# Designing an antibody Fv against a plasmid stabilization protein

The target is a plasmid stabilization protein from Alphaproteobacteria, or possibly one domain of it. Its binding site is mostly helical and mixes hydrophobic and charged side chains.

Target sequence: MTTPLPVIITPNAADDLTASWTYLRDRNPRAADEWLAGIRDTILDLGTMPEAHPIAPESREFDLAVRRALYGKATRWRIYFAVIDGAVRVLHVRHGRRSDWQP

Starting Fv: VH: EVQLVQSGAEVKKPGESLKISCKGSGYTFTKYLLGWVRQMPGKGLEWMGDIVVEFGVKTYSEKFKVQVTISADKSISTAYLQWSSLKASDTAMYYCARALTSDIKNLHEYYAYWGQGTLVTVSS VL: DIVMTQTPLSLSVTPGQPASISCRSSQSLLDSYGDNLLHWYLQKPGQSPQLLIYKASNRASGVPDRFSGSGSGTDFTLKISRVEAEDVGVYYCSQYHQSPYTFGQGTKVEIK

Binder residues carry H: (heavy chain) or L: (light chain), while target residues have no prefix. Numbering runs sequentially along each chain. Every structure and outcome here is computed, and none has been tested in the laboratory. Each round mutates the working design, the best one so far.

## Round 1

Problem: What does L:Tyr33Glu do in CDR-L1?

Solution: Computed binding stays level, and the mutation is dropped. Tyrosine rests against Arg30 and hydrogen-bonds to Glu34. Glutamate still touches Arg30 but brings a like charge near Glu34, so attraction and repulsion may offset each other.

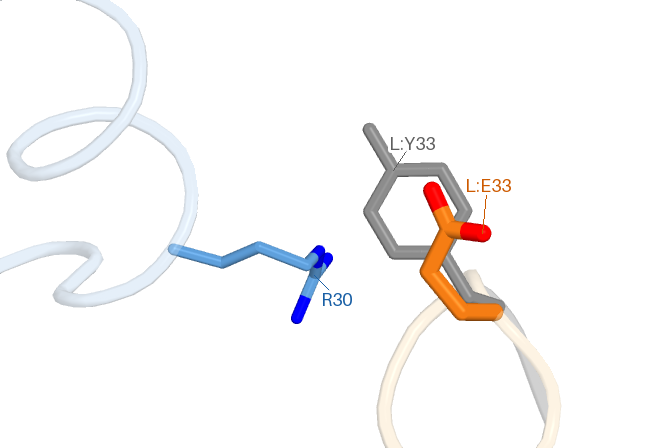
L:Tyr33Glu beside Arg30, with the old binder overlaid on the new pose: old side chain gray, new one orange, target blue. Here and below, any dashes link polar atoms that lie close in one sampled model; the text follows the consensus of the predictions, so the two can differ.

## Round 2

Problem: How does L:Tyr96Val fare in CDR-L3?

Solution: The modelled interaction is about the same, so tyrosine stays. It has no steady target contact at this stage, and the smaller valine only grazes Pro29.

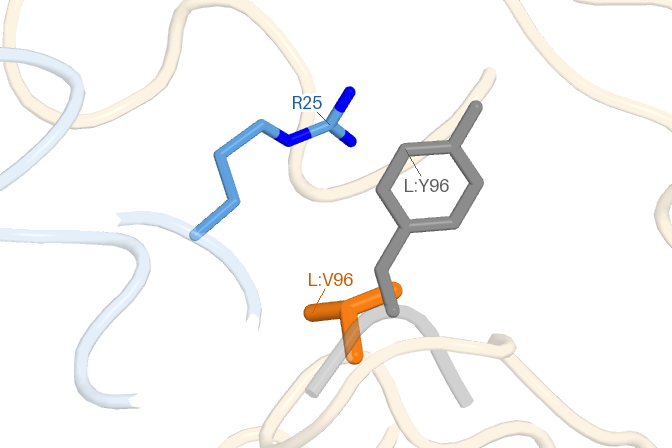
L:Tyr96Val with Arg25.

## Round 3

Problem: What follows from H:Phe55Trp in CDR-H2?

Solution: Computed binding goes up, giving a new working design. Phenylalanine sits against Ile9, Leu17, Arg40 and Ile43. Tryptophan keeps these neighbours and reaches Leu44, so its larger ring probably fills this mostly hydrophobic patch better.

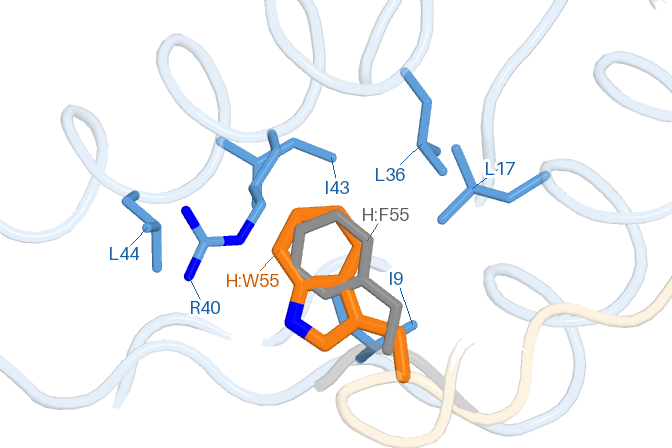
H:Phe55Trp among Ile9, Leu17, Leu36, Arg40, Ile43 and Leu44.

## Round 4

Problem: What is the effect of L:Asp35Asn in CDR-L1?

Solution: The modelled interaction gets much weaker, and aspartate stays. It forms a salt bridge with Arg30, whereas the variant cannot be placed confidently on the target. Asparagine is similar in size but neutral, which suggests that the charge matters.

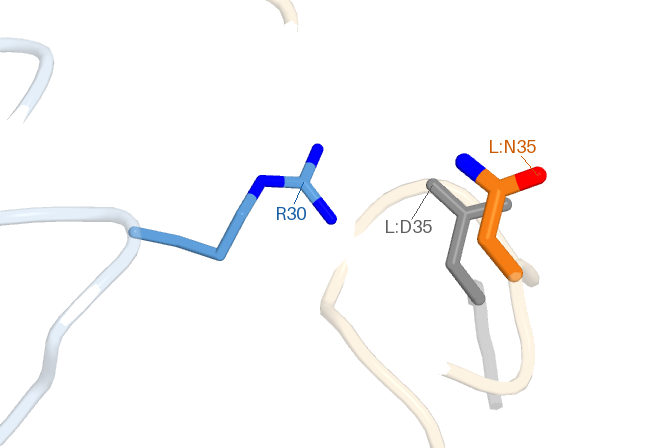
L:Asp35Asn near Arg30, overlaid on the earlier design's pose.

## Round 5

Problem: What happens with H:Val52Ile/L:Tyr96Phe, in CDR-H2 and CDR-L3?

Solution: Computed binding goes down sharply, and both are discarded. H:Val52 lies against Trp21, while L:Tyr96 now brushes Arg25 and Pro29. Extra bulk beside Trp21 or loss of the tyrosine hydroxyl could be responsible, but there is no reliable pose to inspect.

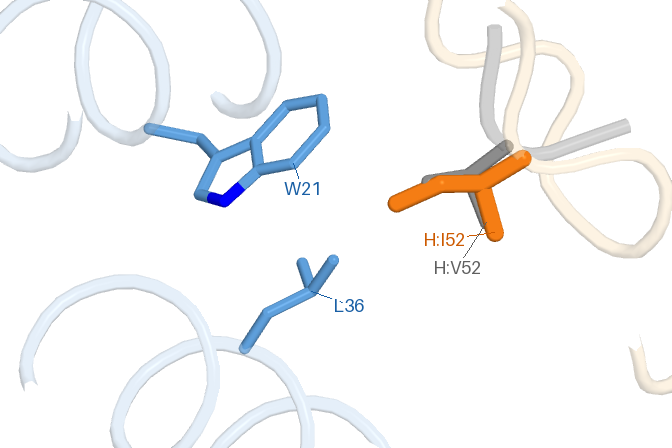
H:Val52Ile with Trp21 and Leu36.

## Round 6

Problem: How does H:Ile104Trp/H:Lys105Arg fare in CDR-H3?

Solution: The modelled interaction gets stronger, and both carry forward. Tryptophan keeps isoleucine's contacts with Leu36 and Ala37 and adds Arg40. Where lysine leaned on Glu34, arginine meets Ala37 and forms a salt bridge with Asp41. Broader packing, charge pairing or both may contribute.

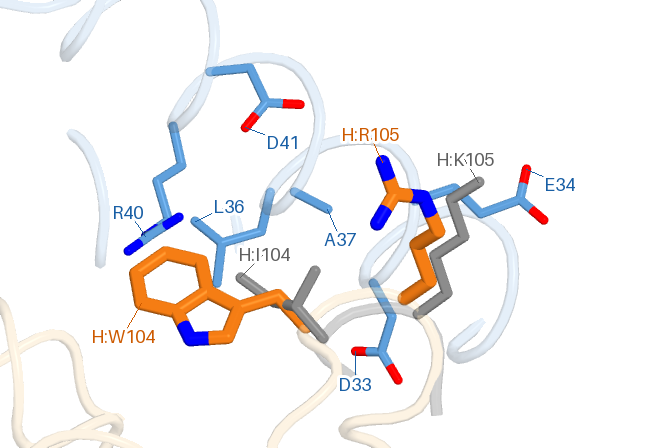
H:Ile104Trp/H:Lys105Arg with Glu34, Leu36, Ala37, Arg40 and Asp41.

## Round 7

Problem: What does H:His108Ser do in CDR-H3?

Solution: Computed binding goes up, and serine joins the working design. Histidine lies against Pro29 and Asp33, hydrogen-bonding to the latter. Serine gives up that packing but hydrogen-bonds to Arg25 and, through side chain and backbone, to Asp33. A small hydroxyl group seems to suit this polar spot.

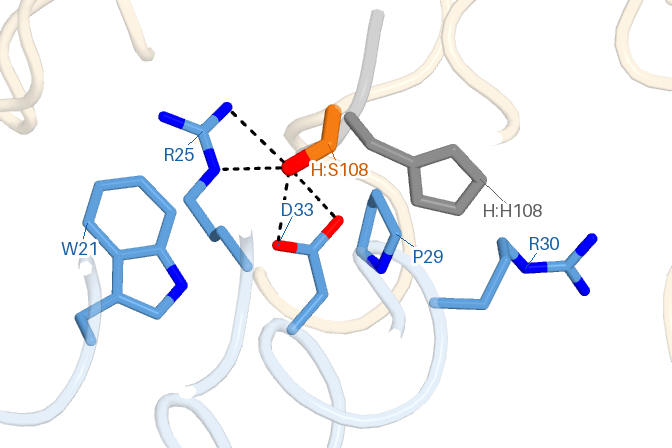
H:His108Ser with Trp21, Arg25, Pro29, Arg30 and Asp33.

## Round 8

Problem: What follows from H:Asn106His/L:His97Arg, in CDR-H3 and CDR-L3?

Solution: The modelled interaction gets far weaker, so the pair is dropped. The variant has no dependable pose. Beforehand, H:Asn106 only skims Arg30 and Asp33, and L:His97 skims Pro29; such light contacts do not explain the loss.

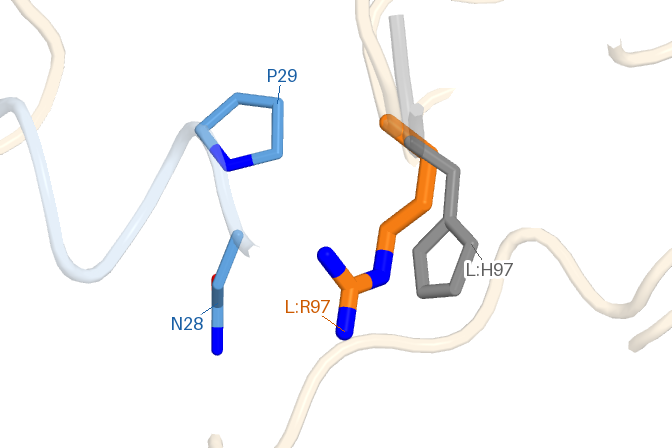
L:His97Arg with Asn28 and Pro29, overlaid on the earlier design's pose.

## Round 9

Problem: What is the effect of H:Arg105His in CDR-H3?

Solution: Computed binding goes down, and arginine stays. By now it forms salt bridges with Glu34 and Asp41. The shorter, mostly neutral histidine still touches Glu34 and Ala37 but replaces the bridges with a hydrogen bond to Glu34. L:Tyr96 also loses contacts with Arg25 and Pro29, so the cost may be partly indirect.

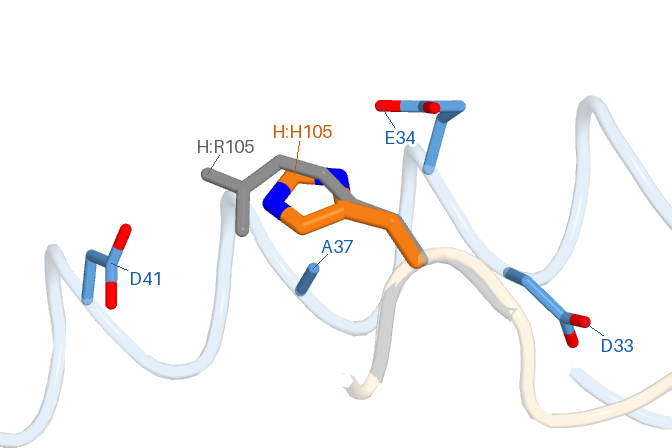
H:Arg105His with Asp33, Glu34, Ala37 and Asp41.

## Round 10

Problem: What happens with H:Asp50Tyr/H:Val52Trp in CDR-H2?

Solution: Computed binding goes down steeply, and neither is kept. The aromatic rings replace an aspartate paired with Arg25 and a valine resting on Trp21. Lost charge and crowding are both plausible causes, though no trustworthy pose emerges.

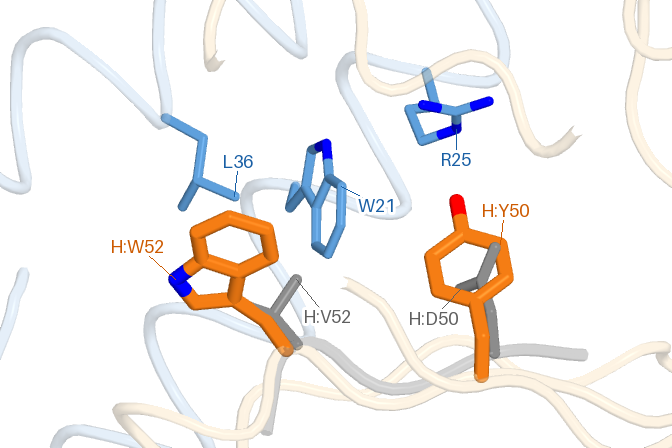
H:Asp50Tyr/H:Val52Trp with Trp21, Arg25 and Leu36.

## Round 11

Problem: How does H:Asn106His/L:Tyr101Arg fare, in CDR-H3 and CDR-L3?

Solution: The modelled interaction gets stronger, and both enter the working design. The contacts do not explain why. Histidine grazes Arg30 and Asp33 as asparagine did, while arginine brings a like charge near Arg25, which tyrosine only brushed. H:Arg105 even loses its bridge to Asp41. Since H:His106 is tolerated here, L:His97Arg becomes the likelier cause of the loss in round 8.

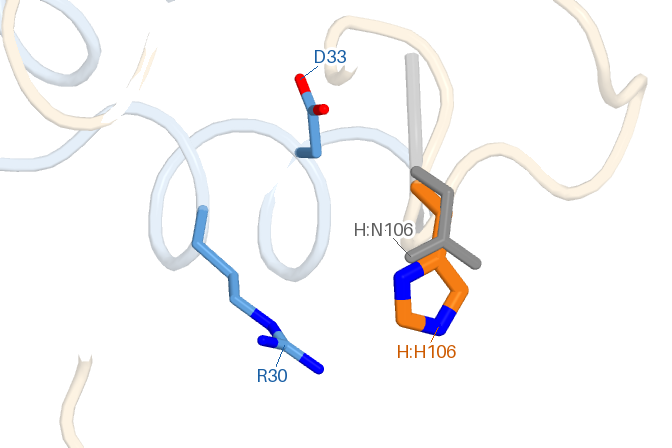
H:Asn106His with Arg30 and Asp33.

## Round 12

Problem: What does H:Val53Pro/L:Gln98Gly do, in CDR-H2 and CDR-L3?

Solution: Computed binding holds steady, and the pair is not adopted. Neither valine nor proline makes a lasting target contact, and glycine, like glutamine, only skims Pro29. Both positions appear peripheral.

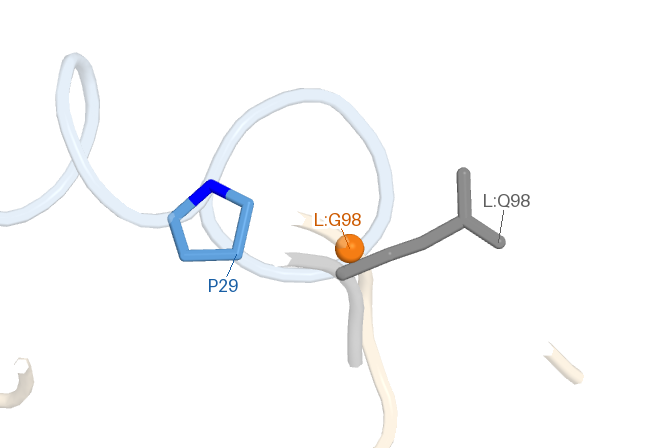
L:Gln98Gly with Pro29.

## Round 13

Problem: What follows from L:Tyr33Lys/L:Gln98Gly, in CDR-L1 and CDR-L3?

Solution: The modelled interaction is essentially unchanged, so the working design stands. Lysine trades tyrosine's packing on Arg30 and Glu34, and its hydrogen bond, for a salt bridge with Glu34, perhaps an even exchange. Glycine again grazes Pro29.

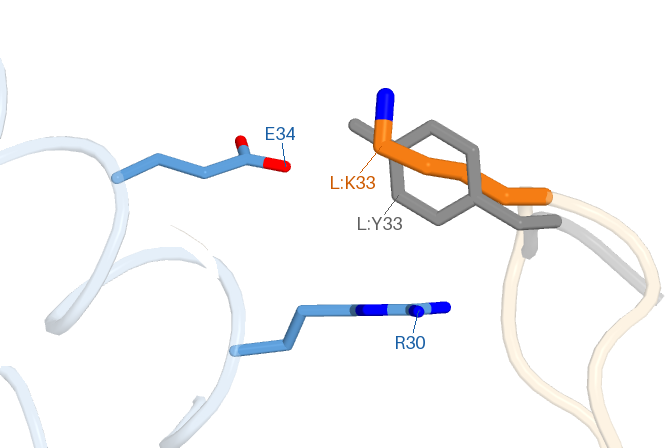
L:Tyr33Lys with Arg30 and Glu34.

## Round 14

Problem: What happens with H:Trp104Leu/L:Asp31Tyr, in CDR-H3 and CDR-L1?

Solution: The modelled interaction gets much weaker, and both are rejected. Leucine still meets Leu36, Ala37 and Arg40, but is smaller. Tyrosine touches Arg30 without aspartate's salt bridge, and L:Tyr33 loses its Arg30 packing and Glu34 hydrogen bond. A bridge gained between H:Glu109 and Arg30 apparently cannot compensate. Either mutation could be responsible.

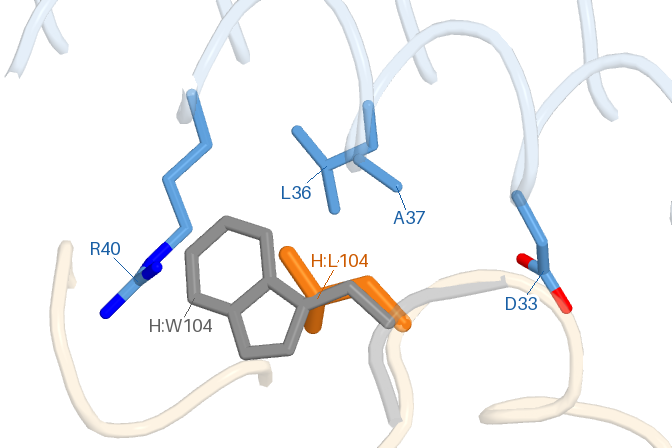
H:Trp104Leu with Asp33, Leu36, Ala37 and Arg40.

## Round 15

Problem: What does L:Tyr33Lys do alone in CDR-L1?

Solution: Computed binding is about the same, and tyrosine remains. Lysine keeps contact with Arg30 and replaces the hydrogen bond to Glu34 with a salt bridge. Taken with round 1, this suggests the position accepts either charge.

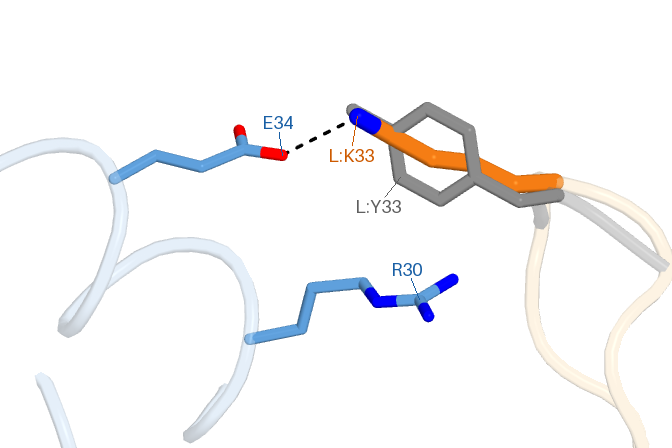
L:Tyr33Lys beside Arg30 and Glu34.

## Round 16

Problem: What is the effect of H:Asp50Ile in CDR-H2?

Solution: Computed binding goes down sharply, so aspartate stays. Nonpolar isoleucine cannot reproduce its salt bridge with Arg25, and the variant's placement is uncertain. Losing this aspartate might also be enough to explain round 10.

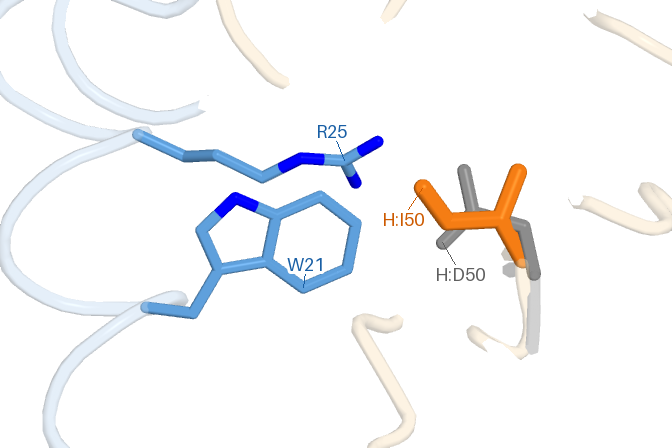
H:Asp50Ile with Trp21 and Arg25, overlaid on the earlier design's pose.

## The final design and what the target wants

The best design comes from round 11, and its predicted binding is far stronger than the starting Fv's. It carries H:Phe55Trp/H:Ile104Trp/H:Lys105Arg/H:Asn106His/H:His108Ser/L:Tyr101Arg.

Final Fv: VH: EVQLVQSGAEVKKPGESLKISCKGSGYTFTKYLLGWVRQMPGKGLEWMGDIVVEWGVKTYSEKFKVQVTISADKSISTAYLQWSSLKASDTAMYYCARALTSDWRHLSEYYAYWGQGTLVTVSS VL: DIVMTQTPLSLSVTPGQPASISCRSSQSLLDSYGDNLLHWYLQKPGQSPQLLIYKASNRASGVPDRFSGSGSGTDFTLKISRVEAEDVGVYYCSQYHQSPRTFGQGTKVEIK

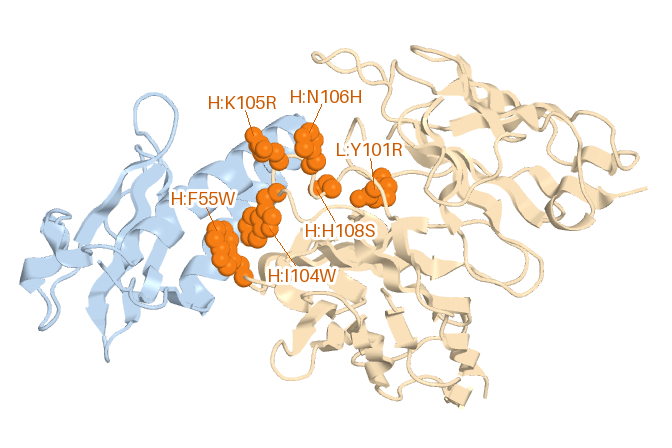
The whole final complex, with the target pale blue, the binder pale orange and the mutated side chains as orange spheres.

The predictions favor large aromatic side chains on the hydrophobic surface: H:Trp55 against Ile9, Leu17 and Ile43, and possibly H:Trp104 against Leu36 and Ala37, although that position never changes alone. In the polar region, they favor small, hydrogen-bonding H:Ser108 between Arg25 and Asp33, and H:Arg105 over histidine near Glu34. H:His106 and L:Arg101 are favored as a pair, for unclear reasons.

They also favor acids facing the target's arginines: H:Asp50 at Arg25, and L:Asp35 and, less certainly, L:Asp31 at Arg30. L:Tyr33, H:Val53 and L:Gln98 tolerate the replacements tried without gain. Enlarging H:Val52 beside Trp21 and replacing L:His97 with arginine look risky, though the evidence comes only from paired mutations. The clearest thing to avoid, by these predictions, is removing the negative charge of H:Asp50 or L:Asp35.